# Nanobody design against an Oryzias cystatin domain-containing protein

A tryptophan set in a proline-rich loop is the most distinctive residue of this site on the target, a cystatin domain-containing protein from Oryzias. Every structure and binding outcome here is computed, and none is measured.

Target sequence: MSTMTWKLAFPFLAVLLAVGFGLDPEGFELVAANDPEVQTALTFAMDEYNKASSDIYLYKVTKVIRVQRKVGYQYTLTVIIARTLCKKGSVPDWCPVFMDPDKAKSYQCKFVVHNNGWLGRWVMVEQRCS

Starting nanobody: QVQLVESGGGLVQAGGSLRLSCTASGRTSNIYGTAWFRQAPGKEREFLATVSWISGSTYYMDSVKGRFTISRDKGKNTVYLQMDSLKPEDTAVYYCTAAEPFLPTFAYWGQGTQVTVSS

A model of the two together, with the target as the first chain:
Amino acid sequence: MSTMTWKLAFPFLAVLLAVGFGLDPEGFELVAANDPEVQTALTFAMDEYNKASSDIYLYKVTKVIRVQRKVGYQYTLTVIIARTLCKKGSVPDWCPVFMDPDKAKSYQCKFVVHNNGWLGRWVMVEQRCS
Amino acid sequence: QVQLVESGGGLVQAGGSLRLSCTASGRTSNIYGTAWFRQAPGKEREFLATVSWISGSTYYMDSVKGRFTISRDKGKNTVYLQMDSLKPEDTAVYYCTAAEPFLPTFAYWGQGTQVTVSS
């Protein structure tokens, strides 16, 4: 618990500190996409997405919009994914997306994943793509 | 900016072999992945194979698996396509292409090199 957050009531300082804390109203902190645990979370989320997908082609993240971390090692990953030219079964670390936009089937997705230390594994809490 | 130049195309008899080269110049430290495509007259571009610039991992389309081999030499900034057991159906303009990190779409394309396989 920090006494600093409630003592900073000055308007200009409050604006700066709200940005400086990296927390949003829901208690999430913003995390850089290149953080090693974020990369592990992204890999897990996409593995789960591709397992559930009925498409024969592999989907991969093409853009990371936002990464938020909540107490208890829960990550909310807001990303753009797209259909690649590589079929499932082989997992190259890079594959091109279909050049025809209609075949690329790009989606914005929200993945909520949890690093469950008790189970020793990641768990998908929520998956929503539009 | 990255410039890609293909070479090694030409005329070859069916059953023969060719090795295509694609040399990158400019800001080549931005390259993450490379690929070969081909386009026959009146047809759409066809994806053939890709190689990761970083790891060297590869992927091949079924139409060329077992006959074509993609590789790269980071020291020469060059990607290769070894084409064996060539068929008349392989006649096309062959293009190399490259992508930057976090940009899965191909940002750079070469001008292409013609491969003609005679029966």
């Amino acid at each position: 618990m920090s006494t600093m957050t409630w003592k900073l009531a000055f308007p200009f300082l409050a604006v700066l500190l709200a940005v400086g804390f990296g927390l949003d109203p829901e208690g999430f902190e913003l995390v850089a996409a290149n953080d090693p645990e974020v990369q592990t979370a992204l890999t897990f989320a996409m593995d789960e997405y591709n397992k559930a997908s009925s498409d024969i082609y592999l989907y991969k993240v093409t853009k990371v919009i936002r990464v938020q971390r909540k107490v208890g090692y829960q990550y909310t990953l807001t990303v753009i994914i797209a259909r690649t030219l590589c079929k499932k079964g082989s997992v190259p670390d890079w594959c091109p997306v279909f050049m025809d936009p209609d075949k690329a089937k790009s989606y914005q997705c929200k993945f909520v994943v949890h690093n469950n230390g008790w189970l020793g594994r990641w768990v998908m809490v929520e998956q929503r793509c539009s | 900016q990255v410039q890609l130049v293909e070479s090694g195309g030409g005329l070859v008899q069916a059953g023969g072999s060719l090795r295509l080269s694609c040399t990158a110049s400019g800001r080549t430290s931005n390259i993450y992945g490379t690929a070969w495509f081909r386009q026959a007259p009146g047809k759409e571009r066809e994806f053939l194979a890709t190689v990761s610039w970083i790891s060297g991992s590869t992927y091949y389309m079924d139409s060329v698996k077992g006959r074509f081999t993609i590789s790269r030499d980071k020291g020469k900034n060059t990607v290769y396509l070894q084409m064996d057991s060539l068929k008349p159906e392989d006649t096309a303009v062959y293009y190399c292409t490259a992508a930057e990190p976090f940009l899965p779409t191909f940002a750079y394309w070469g001008q292409g090199t013609q491969v003609t396989v005679s029966s």

Numbering runs sequentially along each chain and follows no antibody scheme. All mutations are in the binder.

In the starting model, binder Y32, T50 and A99 gather around that tryptophan, target W94. In CDR2, binder S52 and S55 hydrogen-bond to target D93, while binder Y59 lies against target C86 and P92. Binder P104 in CDR3 meets target T62 and V97. Framework residues F37, R45, F47 and W109 cover a hydrophobic patch formed by target L85, P96 and M99.

## 1. Y32I and A99I

Introduce Y32I and A99I and what you get is a decline in predicted binding. Binder Y32 in CDR1 and A99 in CDR3 both rest against target W94, and with two isoleucines the nanobody has no reliable placement. Isoleucine branches close to the backbone, so it may crowd the indole at 99 or replace the flat ring poorly at 32. The starting design remains the running best.

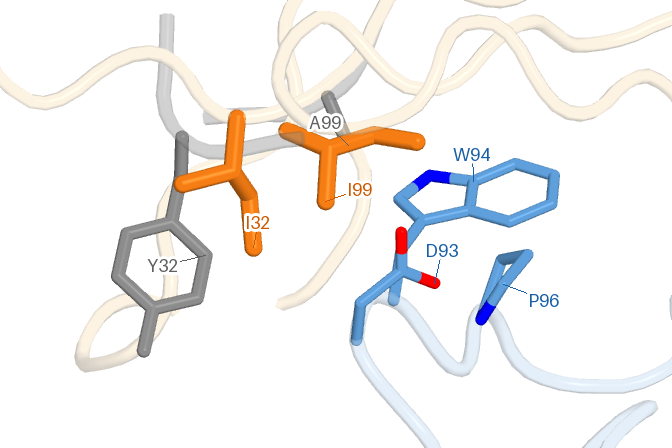
Y32I and A99I beside target D93, W94 and P96, with old side chains gray, new ones orange and target residues blue. Throughout, dashed lines are the polar contacts of just the one model drawn; the text goes by what most predictions agree on, which may be fewer bonds.

## 2. F102Y

Under F102Y, predicted affinity for the target holds about steady. Binder F102 in CDR3 only grazes target T62, and the tyrosine brushes target V61, T62 and K63 just as lightly. Binder P104 meanwhile loses its packing against target T62 and V97. The added hydroxyl appears tolerated at this edge of the interface without finding a partner, and the mutation is not kept.

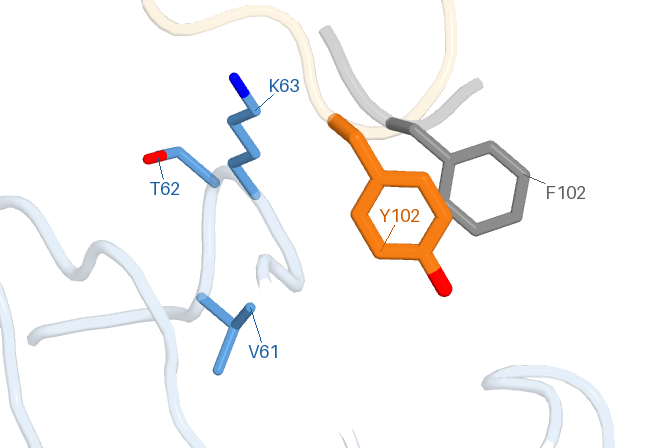
F102Y with target V61, T62 and K63.

## 3. Y59W and P104F

Following Y59W and P104F, computed affinity decreases relative to the running best. Binder Y59 combines ring packing against target C86 and P92 with a hydrogen bond to the backbone of target K87, and binder P104 spans target T62 and V97. The variant's contacts are too uncertain to read. Tryptophan lacks the tyrosine hydroxyl and phenylalanine is much bulkier than proline, so either could be responsible. Both are dropped.

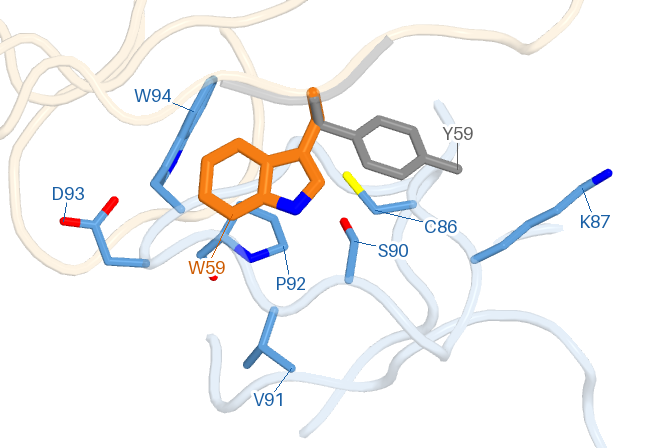
Y59W laid onto the earlier design's pose, near target C86, K87, P92 and W94.

## 4. Y32W and Y59R

Versus the running best, the variant with Y32W and Y59R is predicted to bind far worse. One mutation enlarges the ring beside target W94. The other puts a flexible, positive side chain where tyrosine meets target C86, K87 and P92. No dependable bound arrangement emerges, so crowding at the tryptophan and a lost CDR2 anchor are both only inferences. Neither mutation is retained.

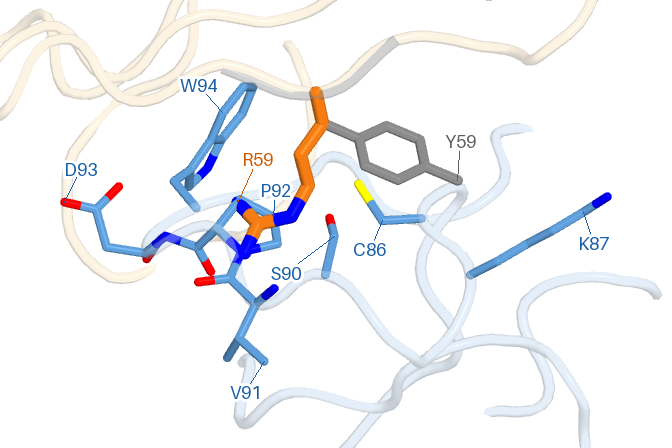
Y59R superimposed on the earlier design's pose, with target C86, K87, S90 and P92.

## 5. G33P

Introduce G33P and the modelled binding declines. Binder G33 in CDR1 sits at the very edge of contact with target W94, and the proline variant cannot be placed with confidence. Proline adds a ring, removes the backbone NH and restricts backbone angles, which suggests that this position needs glycine's small size or its flexibility. Glycine stays.

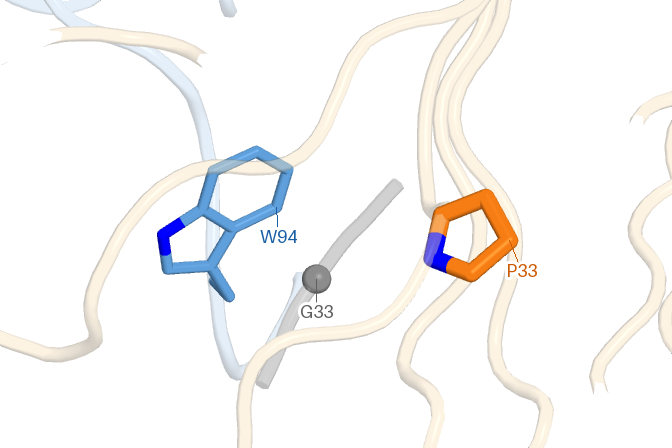
G33P laid onto the earlier design's pose, beside target W94.

## 6. P104M

Under P104M, expected affinity is essentially unchanged. The longer CDR3 side chain keeps target T62 and reaches target K60 and W94, but gives up target V97. Framework E44 also comes close to target D100, pairing two negative charges. The new packing plausibly just offsets these costs, and the running best keeps its proline.

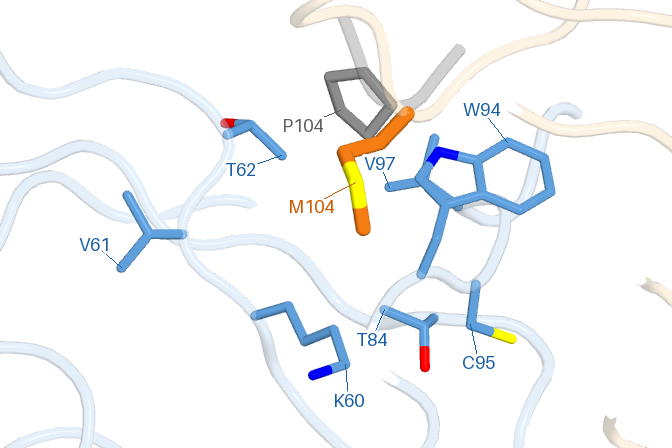
P104M among target K60, T62, W94 and V97.

## 7. G33W

Following G33W, predicted affinity decreases sharply, with the running best as reference. The largest side chain replaces a glycine that only skims target W94, and the model no longer settles on a trustworthy complex. Together with the proline result, this points to little room at binder position 33, or to a backbone shape that favors glycine. The mutation is discarded.

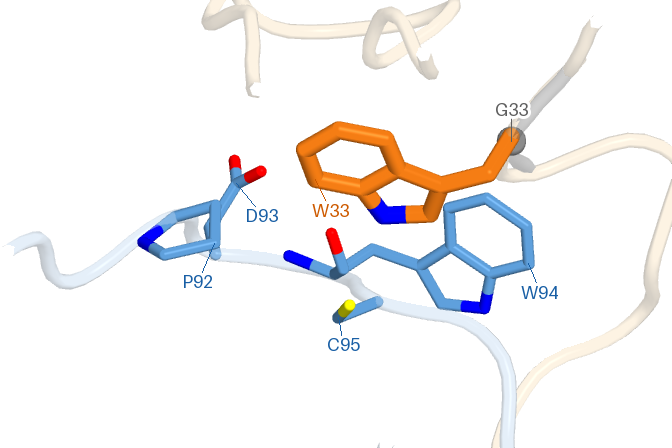
G33W overlaid on the earlier design's pose, with target P92, D93, W94 and C95.

## 8. S55I and Y59N

Versus the running best, the combination of S55I and Y59N binds far worse in the prediction. Isoleucine has no hydroxyl to continue the hydrogen bond from binder S55 to target D93. Asparagine is polar, but probably too short to reproduce tyrosine's packing and its bond to the target K87 backbone. The bound geometry is uncertain, and the loss cannot be divided between these CDR2 mutations. Neither goes forward.

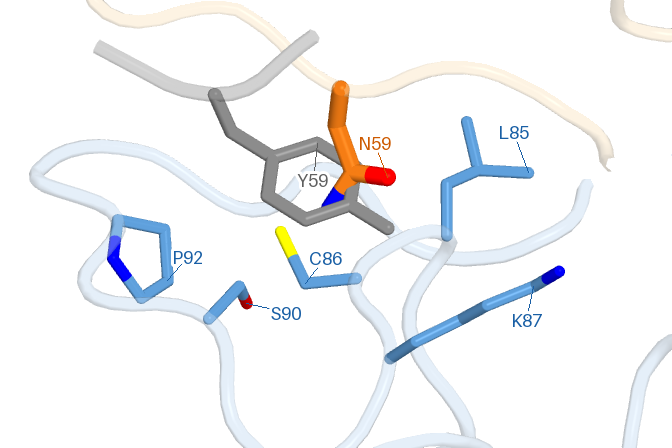
Y59N with target L85, C86, K87, S90 and P92.

## 9. F102Y and F106W

Introduce F102Y with F106W and the result is weaker computed binding. Binder F102 has only a glancing contact with target T62, and binder F106, also in CDR3, has no consistent partner on the target. Those contacts do not explain the loss, and the variant has no credible placement. Since F102Y alone is neutral in trial 2, suspicion falls on the larger ring at 106 or on the pairing. Both are set aside.

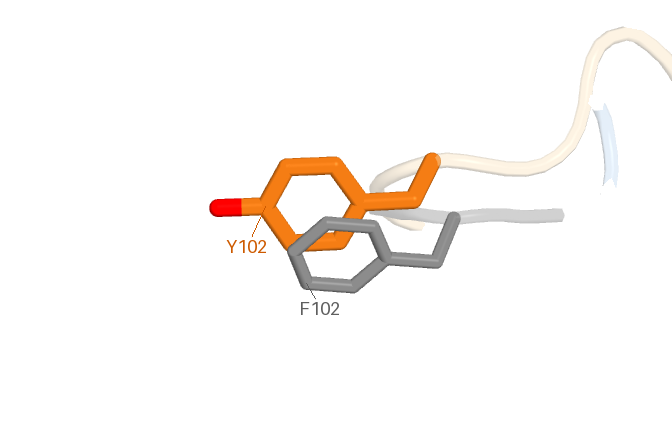
F102Y laid onto the earlier design's pose, with no target residue close enough to draw.

## 10. G33W and S55A

Under G33W and S55A, modelled affinity goes down steeply. Bulk again replaces the glycine near target W94, while alanine removes the hydroxyl that bonds to target D93. The resulting complex is poorly defined. G33W alone brings a large loss in trial 7, so this trial says little about the separate value of binder S55. The starting design is still the running best.

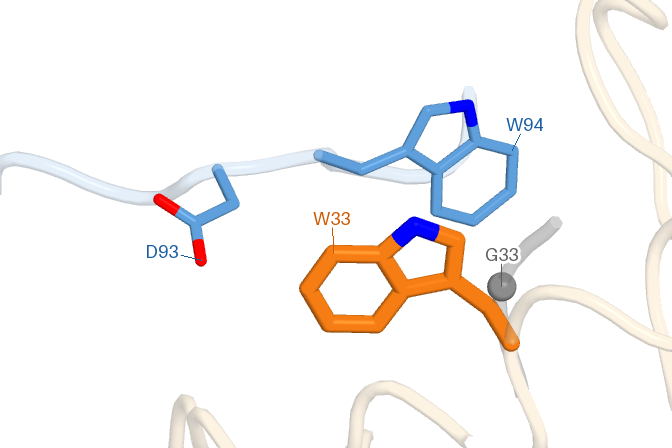
G33W next to target D93 and W94.

## 11. A99G and L103S

Following A99G and L103S, predicted affinity increases over the running best. Removing the methyl group at binder position 99 reduces its packing against target W94 to a light touch. Binder L103 has no stable target contact, and its serine replacement just reaches target T62.

Added packing at these two positions does not account for the gain. Glycine may let CDR3 settle more comfortably around the tryptophan, and serine may suit a position with little to bury, but the trial does not separate them. Both mutations enter the new running best.

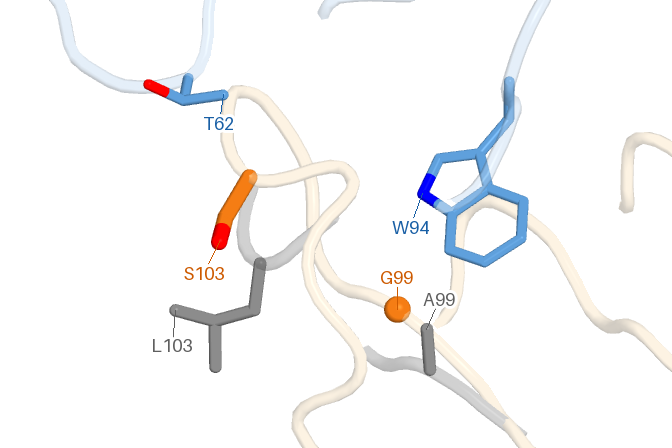
A99G and L103S with target T62 and W94.

## 12. T34M and G99A

Versus the new running best, the variant with T34M and G99A is expected to bind far worse. Binder T34 in CDR1 and G99 both lie just within reach of target W94, and both mutations add volume. Crowding near the indole is a reasonable guess, although the variant's placement is too doubtful to show it. Neither is kept.

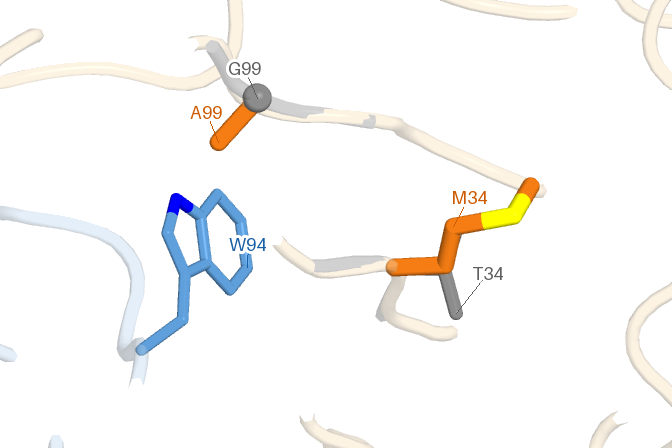
G99A and T34M superimposed on the earlier design's pose, beside target W94.

## 13. G99A

Introduce G99A alone and what you get is a large decline in predicted binding. Restoring one methyl group beside target W94 leaves the complex without a reliable geometry, so T34M is not needed to explain trial 12. This isolates binder G99 as important, at least alongside S103. Alanine does fit in the starting design, so the preference for glycine's size or flexibility probably depends on the rest of CDR3. G99 stays.

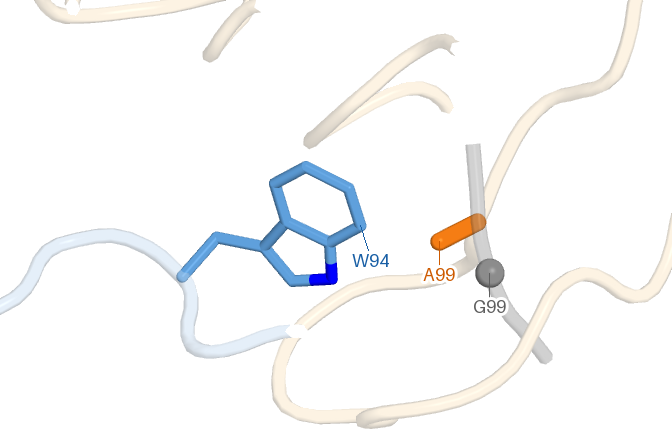
G99A with target W94.

## 14. Y32G and F102Y

Under Y32G and F102Y, computed affinity goes up. Without its ring, binder position 32 only brushes target W94. Binder F102, which in the running best lies against target V61 and V64, becomes a tyrosine in faint contact with target Q39, V61 and T62.

Elsewhere, binder E100 gains a backbone hydrogen bond to target W94, binder S103 bonds to the backbone of target T62, and binder A35 meets target P96. Packing is lost from binder T50 and F106 to target W94, and from binder S52 to target D93. Clearing the ring at 32 may let the target loop reseat, but F102Y is known to be neutral only in the starting background, so the credit remains with the pair. Both are carried forward.

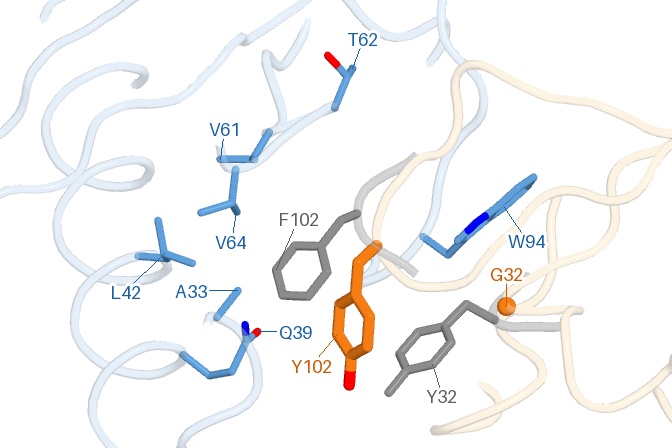
F102Y and Y32G with target Q39, V61, T62, V64 and W94.

## 15. F106P

Following F106P, modelled affinity increases against the running best. Binder F106 has no lasting target contact, whereas proline nestles against target P96 and M99. Binder F37 also reaches target P96, and binder T50 regains packing with target W94 and bonds to its backbone. The bond from binder S103 to target T62 is lost, as is packing between binder P104 and target W94.

A compact nonpolar ring seems to suit this hydrophobic patch and may also stiffen CDR3, a reading consistent with the loss in trial 9, which includes tryptophan here. F106P joins the running best.

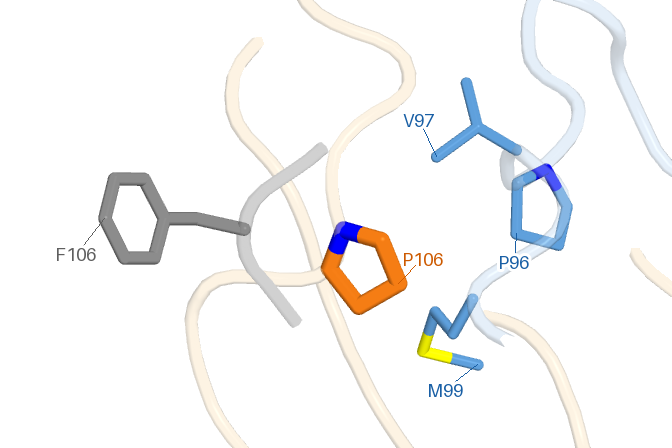
F106P beside target P96, V97 and M99.

## 16. P104L

Versus the running best, P104L is predicted to bind better. Leucine keeps proline's packing against target T62 and V97 and the backbone-to-backbone hydrogen bond with V97, while trading target V61 for K60 and W94. Binder T50 loses its packing and hydrogen bond with target W94.

Leucine appears well sized to bridge the target's strand and loop. Methionine in trial 6 also reaches target K60 and W94 but lets go of V97, which may explain its lack of gain, although the backgrounds differ. P104L is kept.

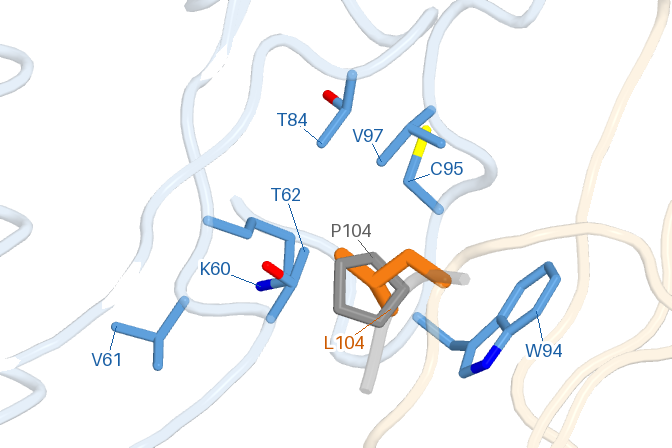
P104L among target K60, V61, T62, W94 and V97.

## The final design

The overall best carries Y32G, A99G, F102Y, L103S, P104L and F106P. It is predicted to bind far better than the start, and its interface is modelled with confidence.

Final sequence: QVQLVESGGGLVQAGGSLRLSCTASGRTSNIGGTAWFRQAPGKEREFLATVSWISGSTYYMDSVKGRFTISRDKGKNTVYLQMDSLKPEDTAVYYCTAGEPYSLTPAYWGQGTQVTVSS

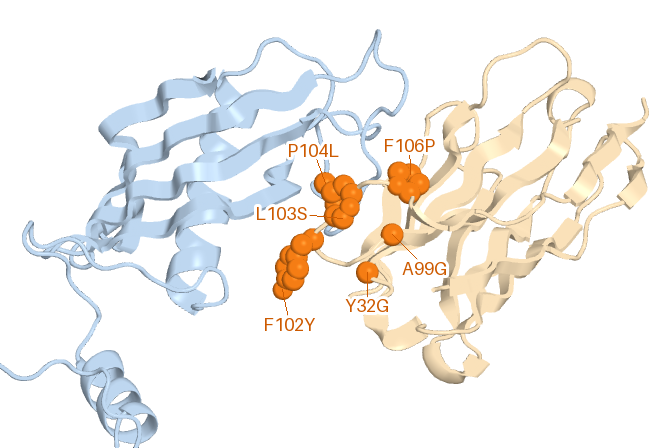
The whole final complex, with the target pale blue, the binder pale orange and side chains that differ from the start as orange spheres.

## What this target wants from a binder

The predictions favor room around target W94. Glycine is preferred at binder positions 33 and 99, each supported by single mutations, and at 32 on the weaker evidence of a pair. The tryptophan is then held by the backbone of binder E100 and the side chain of binder L104.

They also favor moderately sized nonpolar residues in CDR3: leucine at 104 to span target K60, T62, W94 and V97, and proline at 106 against target P96 and M99. Framework aromatics F37, F47 and W109 cover the target's L85, P96 and M99 patch, and binder T50 meets target C95 and P96. Binder E44 forms a salt bridge with target K103 while sitting near the like charge of target D100. These framework positions and T50 are untested by mutation.

In CDR2, the favored design has small hydroxyl side chains, S55 and S57, bonding to target D93, and tyrosine at 59 packing along target C86, K87 and P92 and bonding to the K87 backbone. Every replacement of binder S55 or Y59 comes with weaker predicted binding, though always alongside another mutation. The predictions argue for leaving those two in place and, most clearly, for avoiding added bulk at binder positions 33 and 99.